Biochemist: A methionine sits midway along a helix in the target site, flanked by both nonpolar and charged side chains. The target is bacterioferritin from Sporomusa, and the binder is a 63-residue minibinder.

The target sequence is: MKGNPQLIETLNSLLADELSAINQYIVHSEMCANWGYDKLHNRFEQRAISEMKHAEKLIARILFLEGTPIVSKLKEIHIGSDIPKQLEYDHAAEEGAIAAYNAAIKLAGDVNDFATREILEEILNDEDRHIDGIEELQDQISHMTLPIFLTTQVE

The starting binder is: SESFRLYLKFSTELIKLQEGGTEKDADKLIDYFAARINDKFKDLIEAMIRILKLMKKYIKRKQ

This is the structural model for those sequences.
């Protein structure tokens, strides 16, 4: 089915965001593993896998709309040198994703592509859970301090 | 870690595949990751394979 060109362009912008987020989250996950914080490593890795599933859904939808999925164009990522900075950058990435998905959901409705809108709404629900999880960790650091928080992340 | 090495390979090869890959190139990558499935990395590798299959479909449509 031939899709709306502007919607396909927006889906490719979301795909670029998702592929960039995967890279950022995997690097942060591996840095945590290198420091021995295995709980953070596992948590960040699972978020990266979630973003990979989002990229799969976007690619599949772009193909259905007879568009060209662009997997070779990535956006800038931000690597935190410590865990508070990693959480700050990851929080910003999730905030940006939520804003972008809300805009894309409106566009999908405006062009009467409600099947695309449903797919994007499912992804947006995941992004809400991701940012809530990041904020939980930021709150724990604020409440107990970074050194104490890190003792809970070794296993 | 092993997941990082798997992802790094996937990310690098995904870009190469779009820039000039063939269906045979996609099949080789799918076989590479399928051979490495285990209980620990199942979710990660399956997601990678599904994306590679979608890219194979795209390559076929271009021809």
């Amino acid at each position: 089915m031939k899709g709306n060109p502007q919607l396909i362009e927006t889906l490719n912008s979301l795909l670029a965001d998702e592929l960039s987020a995967i890279n950022q989250y995997i690097v942060h996950s591996e840095m945590c593993a290198n420091w021995g914080y295995d709980k953070l490593h596992n948590r960040f890795e699972q978020r990266a896998i979630s973003e990979m599933k989002h990229a799969e859904k976007l690619i599949a939808r772009i193909l259905f709309l007879e568009g060209t999925p662009i997997v070779s164009k990535l956006k800038e990522i931000h690597i935190g040198s410590d865990i508070p900075k990693q959480l700050e950058y990851d929080h910003a990435a999730e905030e940006g994703a939520i804003a972008a998905y809300n805009a894309a959901i409106k566009l999908a409705g405006d062009v009467n592509d409600f099947a695309t809108r449903e797919i994007l709404e499912e992804i947006l629900n995941d992004e809400d859970r991701h940012i809530d999880g990041i904020e939980e960790l930021q709150d724990q650091i604020s409440h107990m301090t970074l050194p104490i928080f890190l003792t809970t992340q070794v296993e | 870690s092993e997941s990082f090495r798997l992802y790094l390979k996937f990310s690098t090869e995904l870009i190469k595949l779009q820039e000039g890959g063939t269906e045979k190139d996609a099949d080789k990558l799918i076989d590479y990751f399928a051979a490495r499935i285990n209980d620990k990395f199942k979710d990660l590798i399956e997601a990678m394979i599904r994306i590679l299959k979608l890219m194979k479909k795209y390559i076929k449509r271009k021809q």

How do they meet?

Structural biologist: That methionine is the target's Met52. The binder's third helix runs across it toward the target loop around Pro69 and Val71, while its first helix reaches from target Glu30 to the same loop. Every complex here is a computed model, so the structures and the binding outcomes are predictions rather than measurements.

Biochemist: Each mutant comes from the best binder so far, the parent sequence. What does p.Arg61Gln do?

Structural biologist: The modelled interaction stays about the same, and the parent sequence stands. At the end of the binder's third helix, Arg61 hydrogen-bonds to the backbone of target Leu63 and Gly67 and leans on Glu66. Glutamine only grazes Leu63, so those bonds appear to add little.

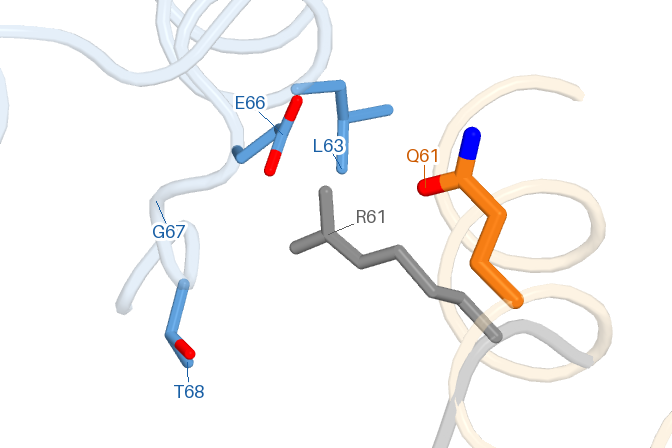
The p.Arg61Gln swap is shown with the old side chain in gray, the new one in orange, and target Leu63, Glu66, Gly67 and Thr68 in blue. Throughout, dashed lines are the polar contacts of just the one model drawn; the text counts only contacts that most of the models share.

Biochemist: What about p.Tyr7Thr, in the first helix?

Structural biologist: The modelled interaction gets stronger, and this mutant becomes the parent sequence. Tyrosine touches target Ile22, Asn23, Ile26 and Met52 and hydrogen-bonds to Asn23, whereas threonine reaches only Ile26. But the binder's Phe4 now meets target Val27, its Phe10 meets Met52, and its Ser11 bonds to Asn23. The smaller residue may let its neighbours settle closer.

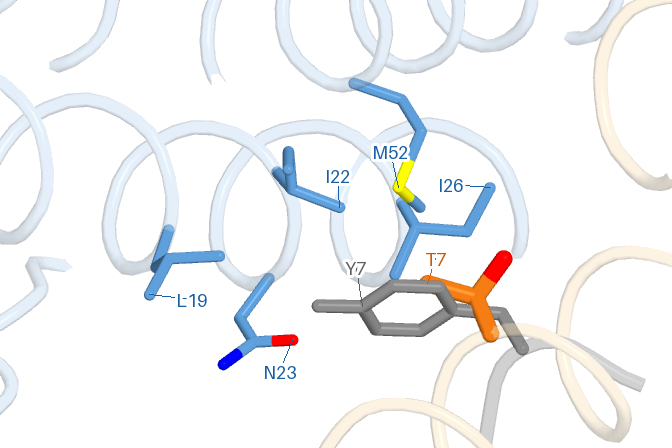
The p.Tyr7Thr swap is drawn with target Leu19, Ile22, Asn23, Ile26 and Met52.

Biochemist: And p.Phe4Val + p.Asp43Leu?

Structural biologist: That pair weakens the modelled interaction and is dropped. Valine keeps phenylalanine's contact with target Glu30 but misses Val27. In the third helix, leucine reaches target Ile49 where aspartate has no steady partner, while binder Ile51 loses target Ile59. Reduced nonpolar coverage could be the cause, though the swaps cannot be judged separately.

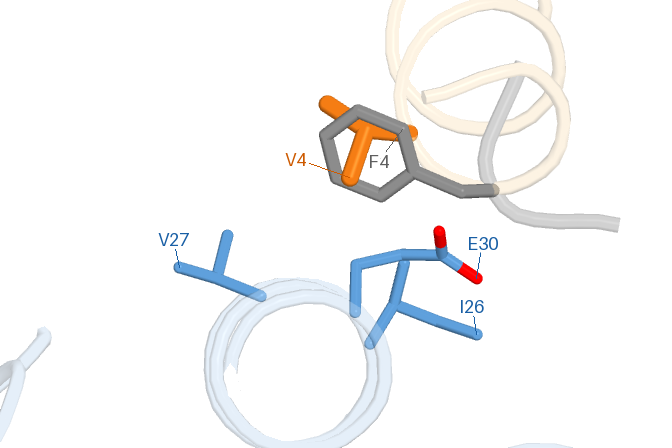
The p.Phe4Val swap appears beside target Ile26, Val27 and Glu30.

Biochemist: How does p.Tyr58Arg fare?

Structural biologist: The modelled interaction gets much weaker, so tyrosine stays. Late in the third helix, either residue lies against target Leu63, Thr68 and Pro69, so the contacts alone don't explain it. This largely nonpolar patch plausibly prefers an aromatic ring to a flexible, charged chain.

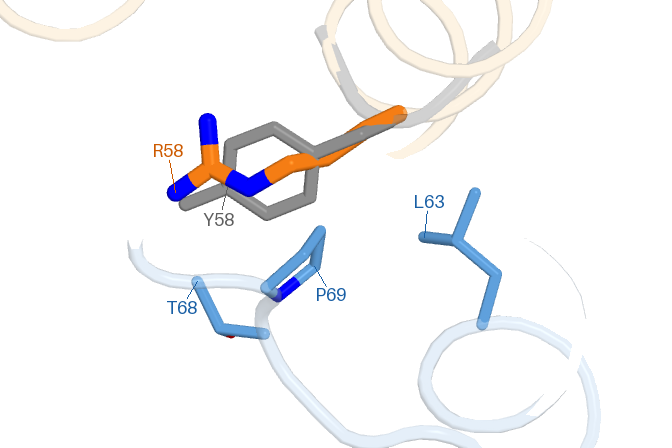
The p.Tyr58Arg swap is shown with target Leu63, Thr68 and Pro69.

Biochemist: What happens with p.Ser1Tyr + p.Phe4Ile?

Structural biologist: The result is a far weaker modelled interaction, and neither swap is kept. At the binder's amino terminus, tyrosine retains the backbone hydrogen bond to target Glu30 but loses serine's side-chain bond. Isoleucine still touches target Val27 and Glu30. Elsewhere, the binder's Ser3, Phe10 and Ile51 lose their respective links to target Glu45, Met52 and Ile59. That suggests a wider shift, which either swap might cause.

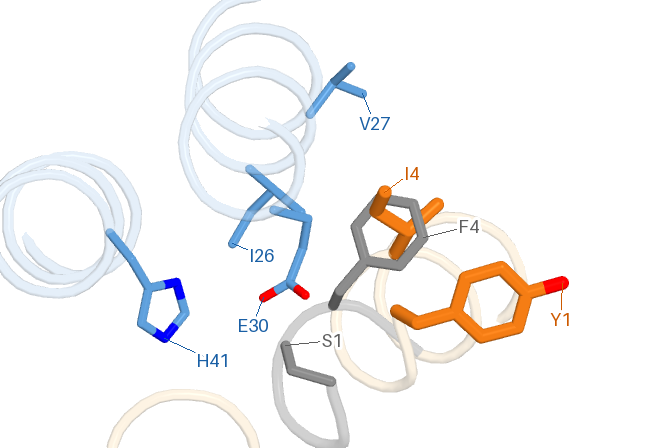
The p.Ser1Tyr + p.Phe4Ile swaps are drawn with target Ile26, Val27, Glu30 and His41.

Biochemist: And p.Met48Trp, in the third helix?

Structural biologist: It weakens the modelled interaction sharply, so methionine remains. Both side chains touch target Met52, but with tryptophan, binder Ile51 loses target Ile59. My inference is that the rigid, bulky ring props the helices apart where a flexible methionine fits.

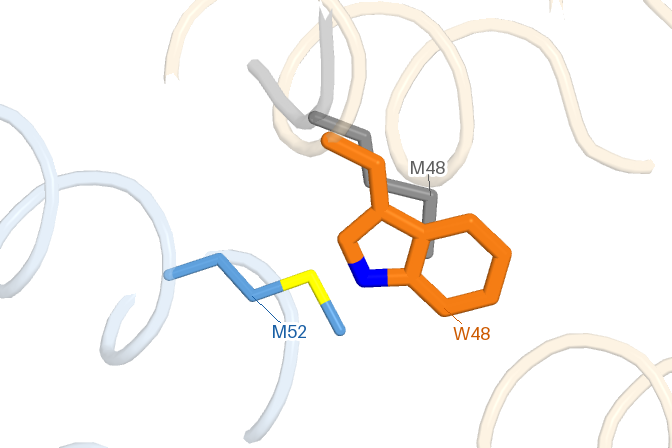
The p.Met48Trp swap appears next to target Met52.

Biochemist: What does the charge reversal p.Arg50Glu do?

Structural biologist: It leaves the modelled interaction essentially unchanged, and the parent sequence keeps arginine. This third-helix residue forms a salt bridge with target Glu56. Glutamate still touches Glu56, now placing like charges close together. Perhaps water screens the pair enough that neither attraction nor repulsion matters much.

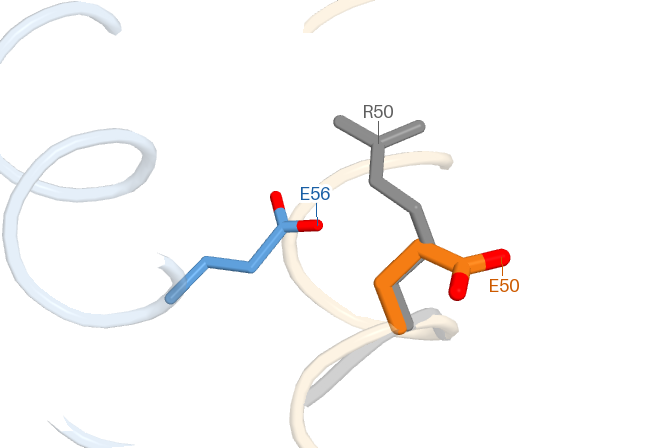
The p.Arg50Glu swap is shown beside target Glu56.

Biochemist: How about p.Arg61Met?

Structural biologist: The modelled interaction holds level, so the swap isn't adopted. Methionine gives up arginine's links to target Leu63, Glu66 and Gly67 and finds no lasting contact of its own. Together with the glutamine result, that suggests this position contributes little.

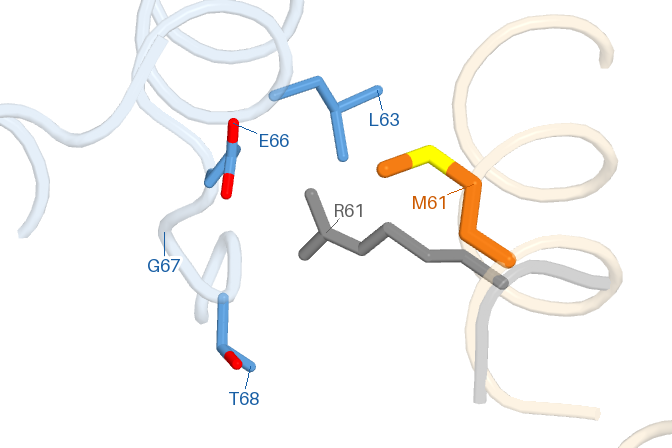
The p.Arg61Met swap is drawn with target Leu63, Glu66, Gly67 and Thr68.

Biochemist: What comes of p.Tyr58Trp?

Structural biologist: A stronger modelled interaction, so Trp58 joins Thr7 in the parent sequence. Tryptophan rests on target Leu63, Thr68 and Pro69, just as tyrosine does, while binder Gln18 loses its contact with target Ile70. No new partner accounts for the gain. A broader ring may cover the patch better, which would also fit arginine's poor showing.

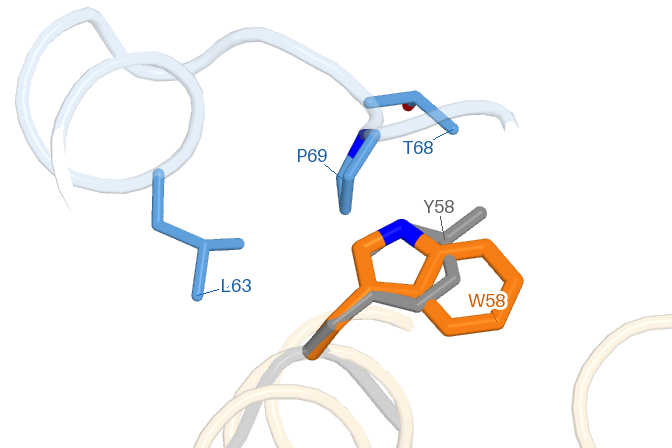
The p.Tyr58Trp swap appears with target Leu63, Thr68 and Pro69.

Biochemist: And p.Phe10Tyr + p.Glu19Ala, both in the first helix?

Structural biologist: The modelled interaction becomes much weaker, and both are discarded. Tyrosine keeps phenylalanine's contact with target Met52, and alanine loses only glutamate's glancing touch on Ser72. However, binder Gln18 loses a hydrogen bond to target Ser72, and binder Ile51 parts from target Ile59. Burying a hydroxyl beside methionine might be costly, or removing glutamate might unsettle its neighbour; this mutant can't distinguish the two.

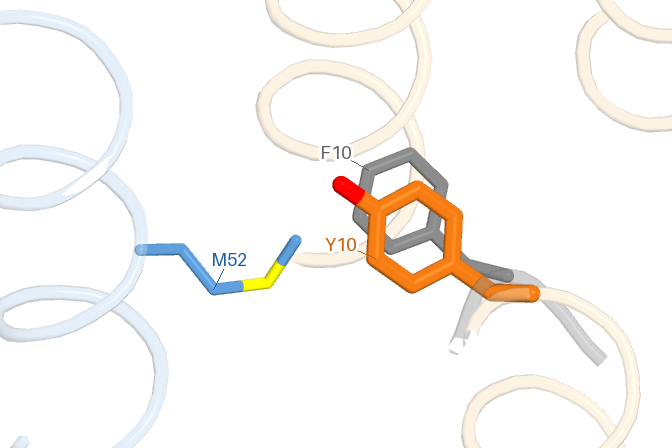
The p.Phe10Tyr swap is shown against target Met52.

Biochemist: What about p.Ala47Thr + p.Leu54Phe, in the third helix?

Structural biologist: Together they strengthen the modelled interaction, and both enter the parent sequence. Alanine touches only target Met52, while threonine also reaches Lys53 and Glu56. Phenylalanine keeps leucine's contacts with target Ile59, Ala60 and Leu63 and adds Glu56. The binder's Phe41 and Leu44 also pick up target Glu45 and Met52, respectively, and its Trp58 hydrogen-bonds to Thr68. The helices seem to fit more fully, though this mutant alone can't assign the credit.

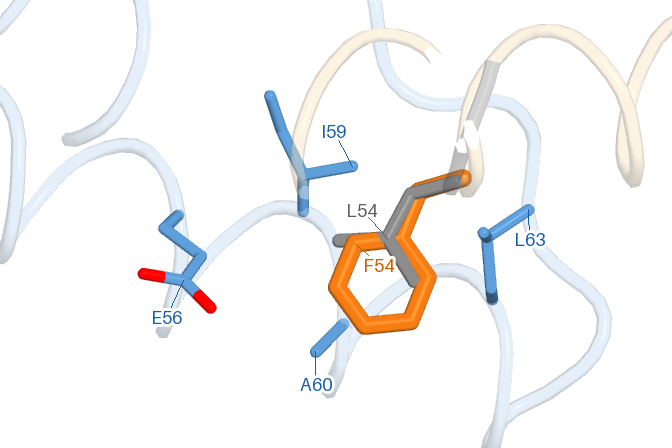
The p.Leu54Phe swap is drawn with target Glu56, Ile59, Ala60 and Leu63.

Biochemist: How does p.Leu44Met compare?

Structural biologist: There is no real change in the modelled interaction, so leucine stays. Early in the third helix, either side chain covers target Ile49 and Met52. The binder's Phe10, Ile15 and Phe41 slip away from target Met52, Leu74 and Glu45, respectively, at no evident cost. A similarly sized nonpolar residue seems sufficient.

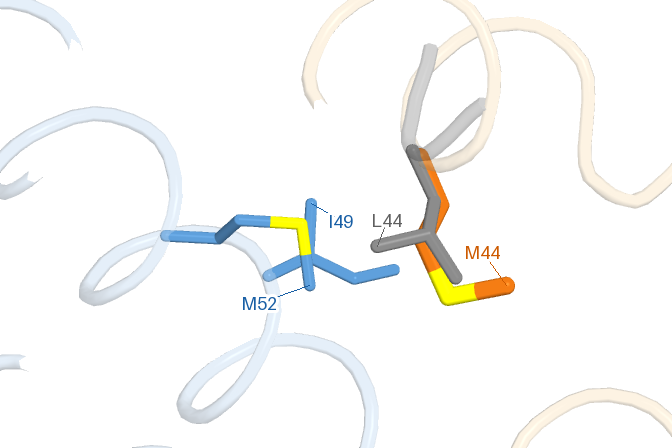
The p.Leu44Met swap appears beside target Ile49 and Met52.

Biochemist: And p.Gln18Glu + p.Ile51Leu?

Structural biologist: The modelled interaction weakens greatly, and the parent sequence stands. Binder Gln18 hydrogen-bonds to the target backbone at Pro69, Val71 and Ser72. Glutamate loses the Pro69 bond, presumably because it has no amide hydrogen to offer that carbonyl. At position 51, leucine keeps target Ile59 but trades Met52 and Glu56 for Ala55. The binder's Ile15, Phe41 and Thr47 also lose contacts. Either the loop bonding or the altered central fit could be responsible.

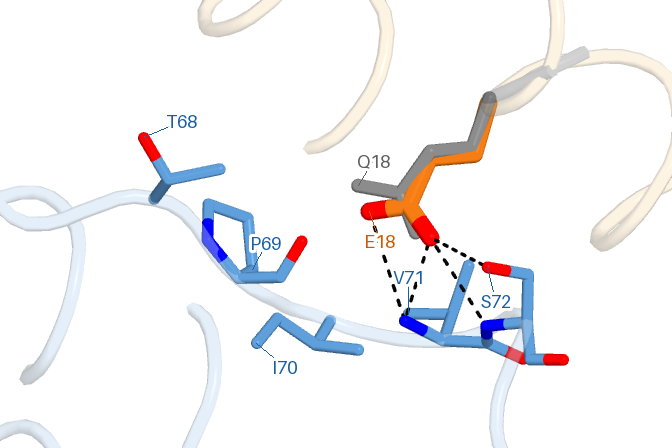
The p.Gln18Glu swap is shown with target Thr68, Pro69, Ile70, Val71 and Ser72.

Biochemist: What does the reversion p.Phe54Leu do?

Structural biologist: The modelled interaction is about as strong as before, and phenylalanine is retained. Leucine still covers target Ile59, Ala60 and Leu63 but drops Glu56. Binder Phe41 leaves target Glu45, and binder Trp58 loses its bond to Thr68. Since this mutant still carries Thr47, threonine probably supplies most of the earlier pair's gain.

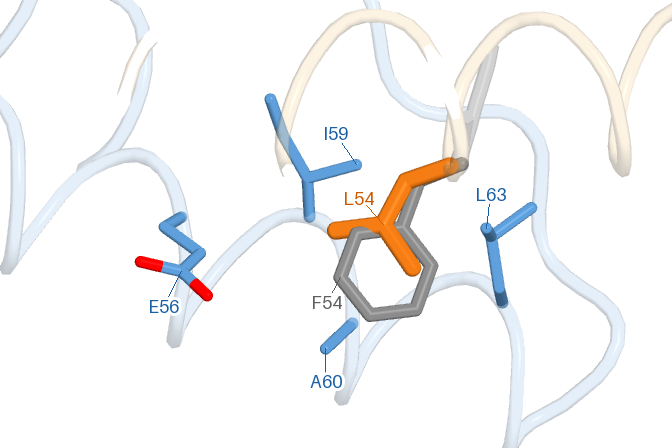
The p.Phe54Leu swap is drawn with target Glu56, Ile59, Ala60 and Leu63.

Biochemist: How about p.Ser3Leu + p.Phe54Met?

Structural biologist: The modelled interaction gets weaker, so neither is carried forward. Early in the first helix, leucine touches target Ile26 and Glu45 but cannot make serine's hydrogen bond to Glu45. Methionine keeps all of phenylalanine's partners, while binder Ile15 and Phe41 lose target Leu74 and Glu45. The missing hydrogen bond is a reasonable suspect, but neither swap appears alone.

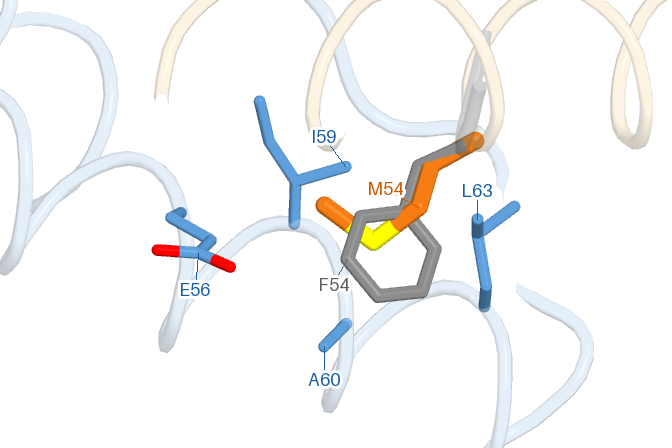
The p.Phe54Met swap appears with target Glu56, Ile59, Ala60 and Leu63.

Biochemist: And p.Phe4Asn?

Structural biologist: That gives a weaker modelled interaction, and phenylalanine stays. Its ring spans target Ile26, Val27 and Glu30, whereas asparagine misses Val27. The binder's Ser3, Ile15 and Phe41 lose contacts too. A small polar residue probably covers this patch poorly, and the valine and isoleucine mutants, despite their accompanying swaps, are consistent with a preference for the ring.

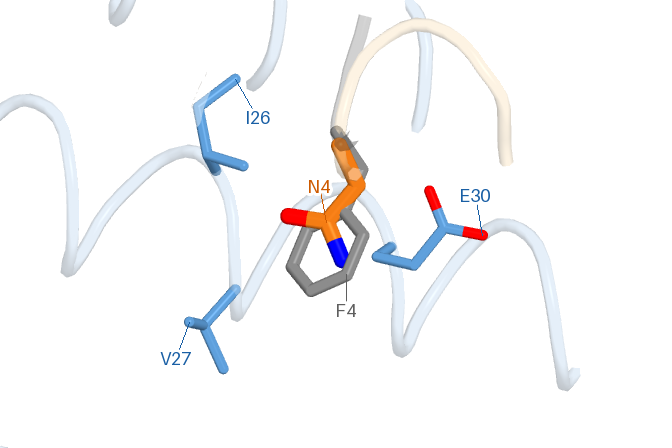
The p.Phe4Asn swap is shown beside target Ile26, Val27 and Glu30.

Biochemist: Which binder comes out best overall?

Structural biologist: The one carrying p.Tyr7Thr + p.Ala47Thr + p.Leu54Phe + p.Tyr58Trp. Its modelled interaction is far stronger than the starting binder's, and its interface is predicted with confidence.

Its sequence is: SESFRLTLKFSTELIKLQEGGTEKDADKLIDYFAARINDKFKDLIETMIRILKFMKKWIKRKQ

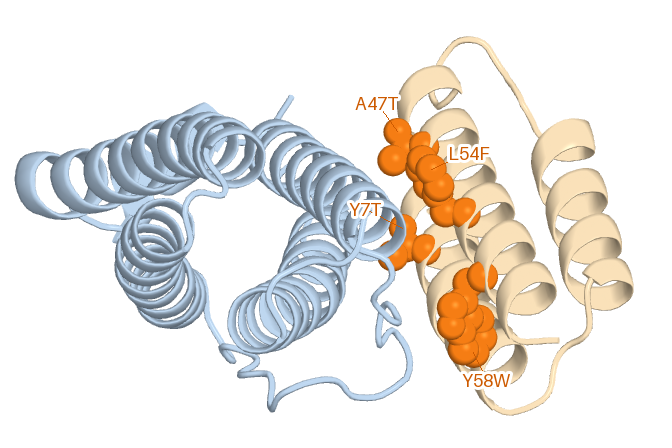
The whole final complex is shown with the target in pale blue, the binder in pale orange, and side chains that differ from the start as orange spheres.

Biochemist: So what does this target want from a binder?

Structural biologist: The predictions favor a broad aromatic at binder position 58, over target Leu63, Thr68 and Pro69, and phenylalanine at 4, over Ile26 and Val27. They favor compact threonine at 7 and probably at 47. Around target Met52, they favor moderately sized nonpolar residues, with methionine at binder position 48 and leucine or methionine at 44. Further along, leucine or phenylalanine serves at 54.

On the less certain evidence of paired swaps, they also favor keeping binder Phe10 and Ile51 against Met52, Gln18 bonded to the target loop, and Ser1 and Ser3 bonded to target glutamates. They argue against arginine at 58, tryptophan at 48 and asparagine at 4. The binder's Arg50 salt bridge and Arg61 hydrogen bonds appear dispensable, so the predictions favor a close fit over the nonpolar patches ahead of those charged contacts.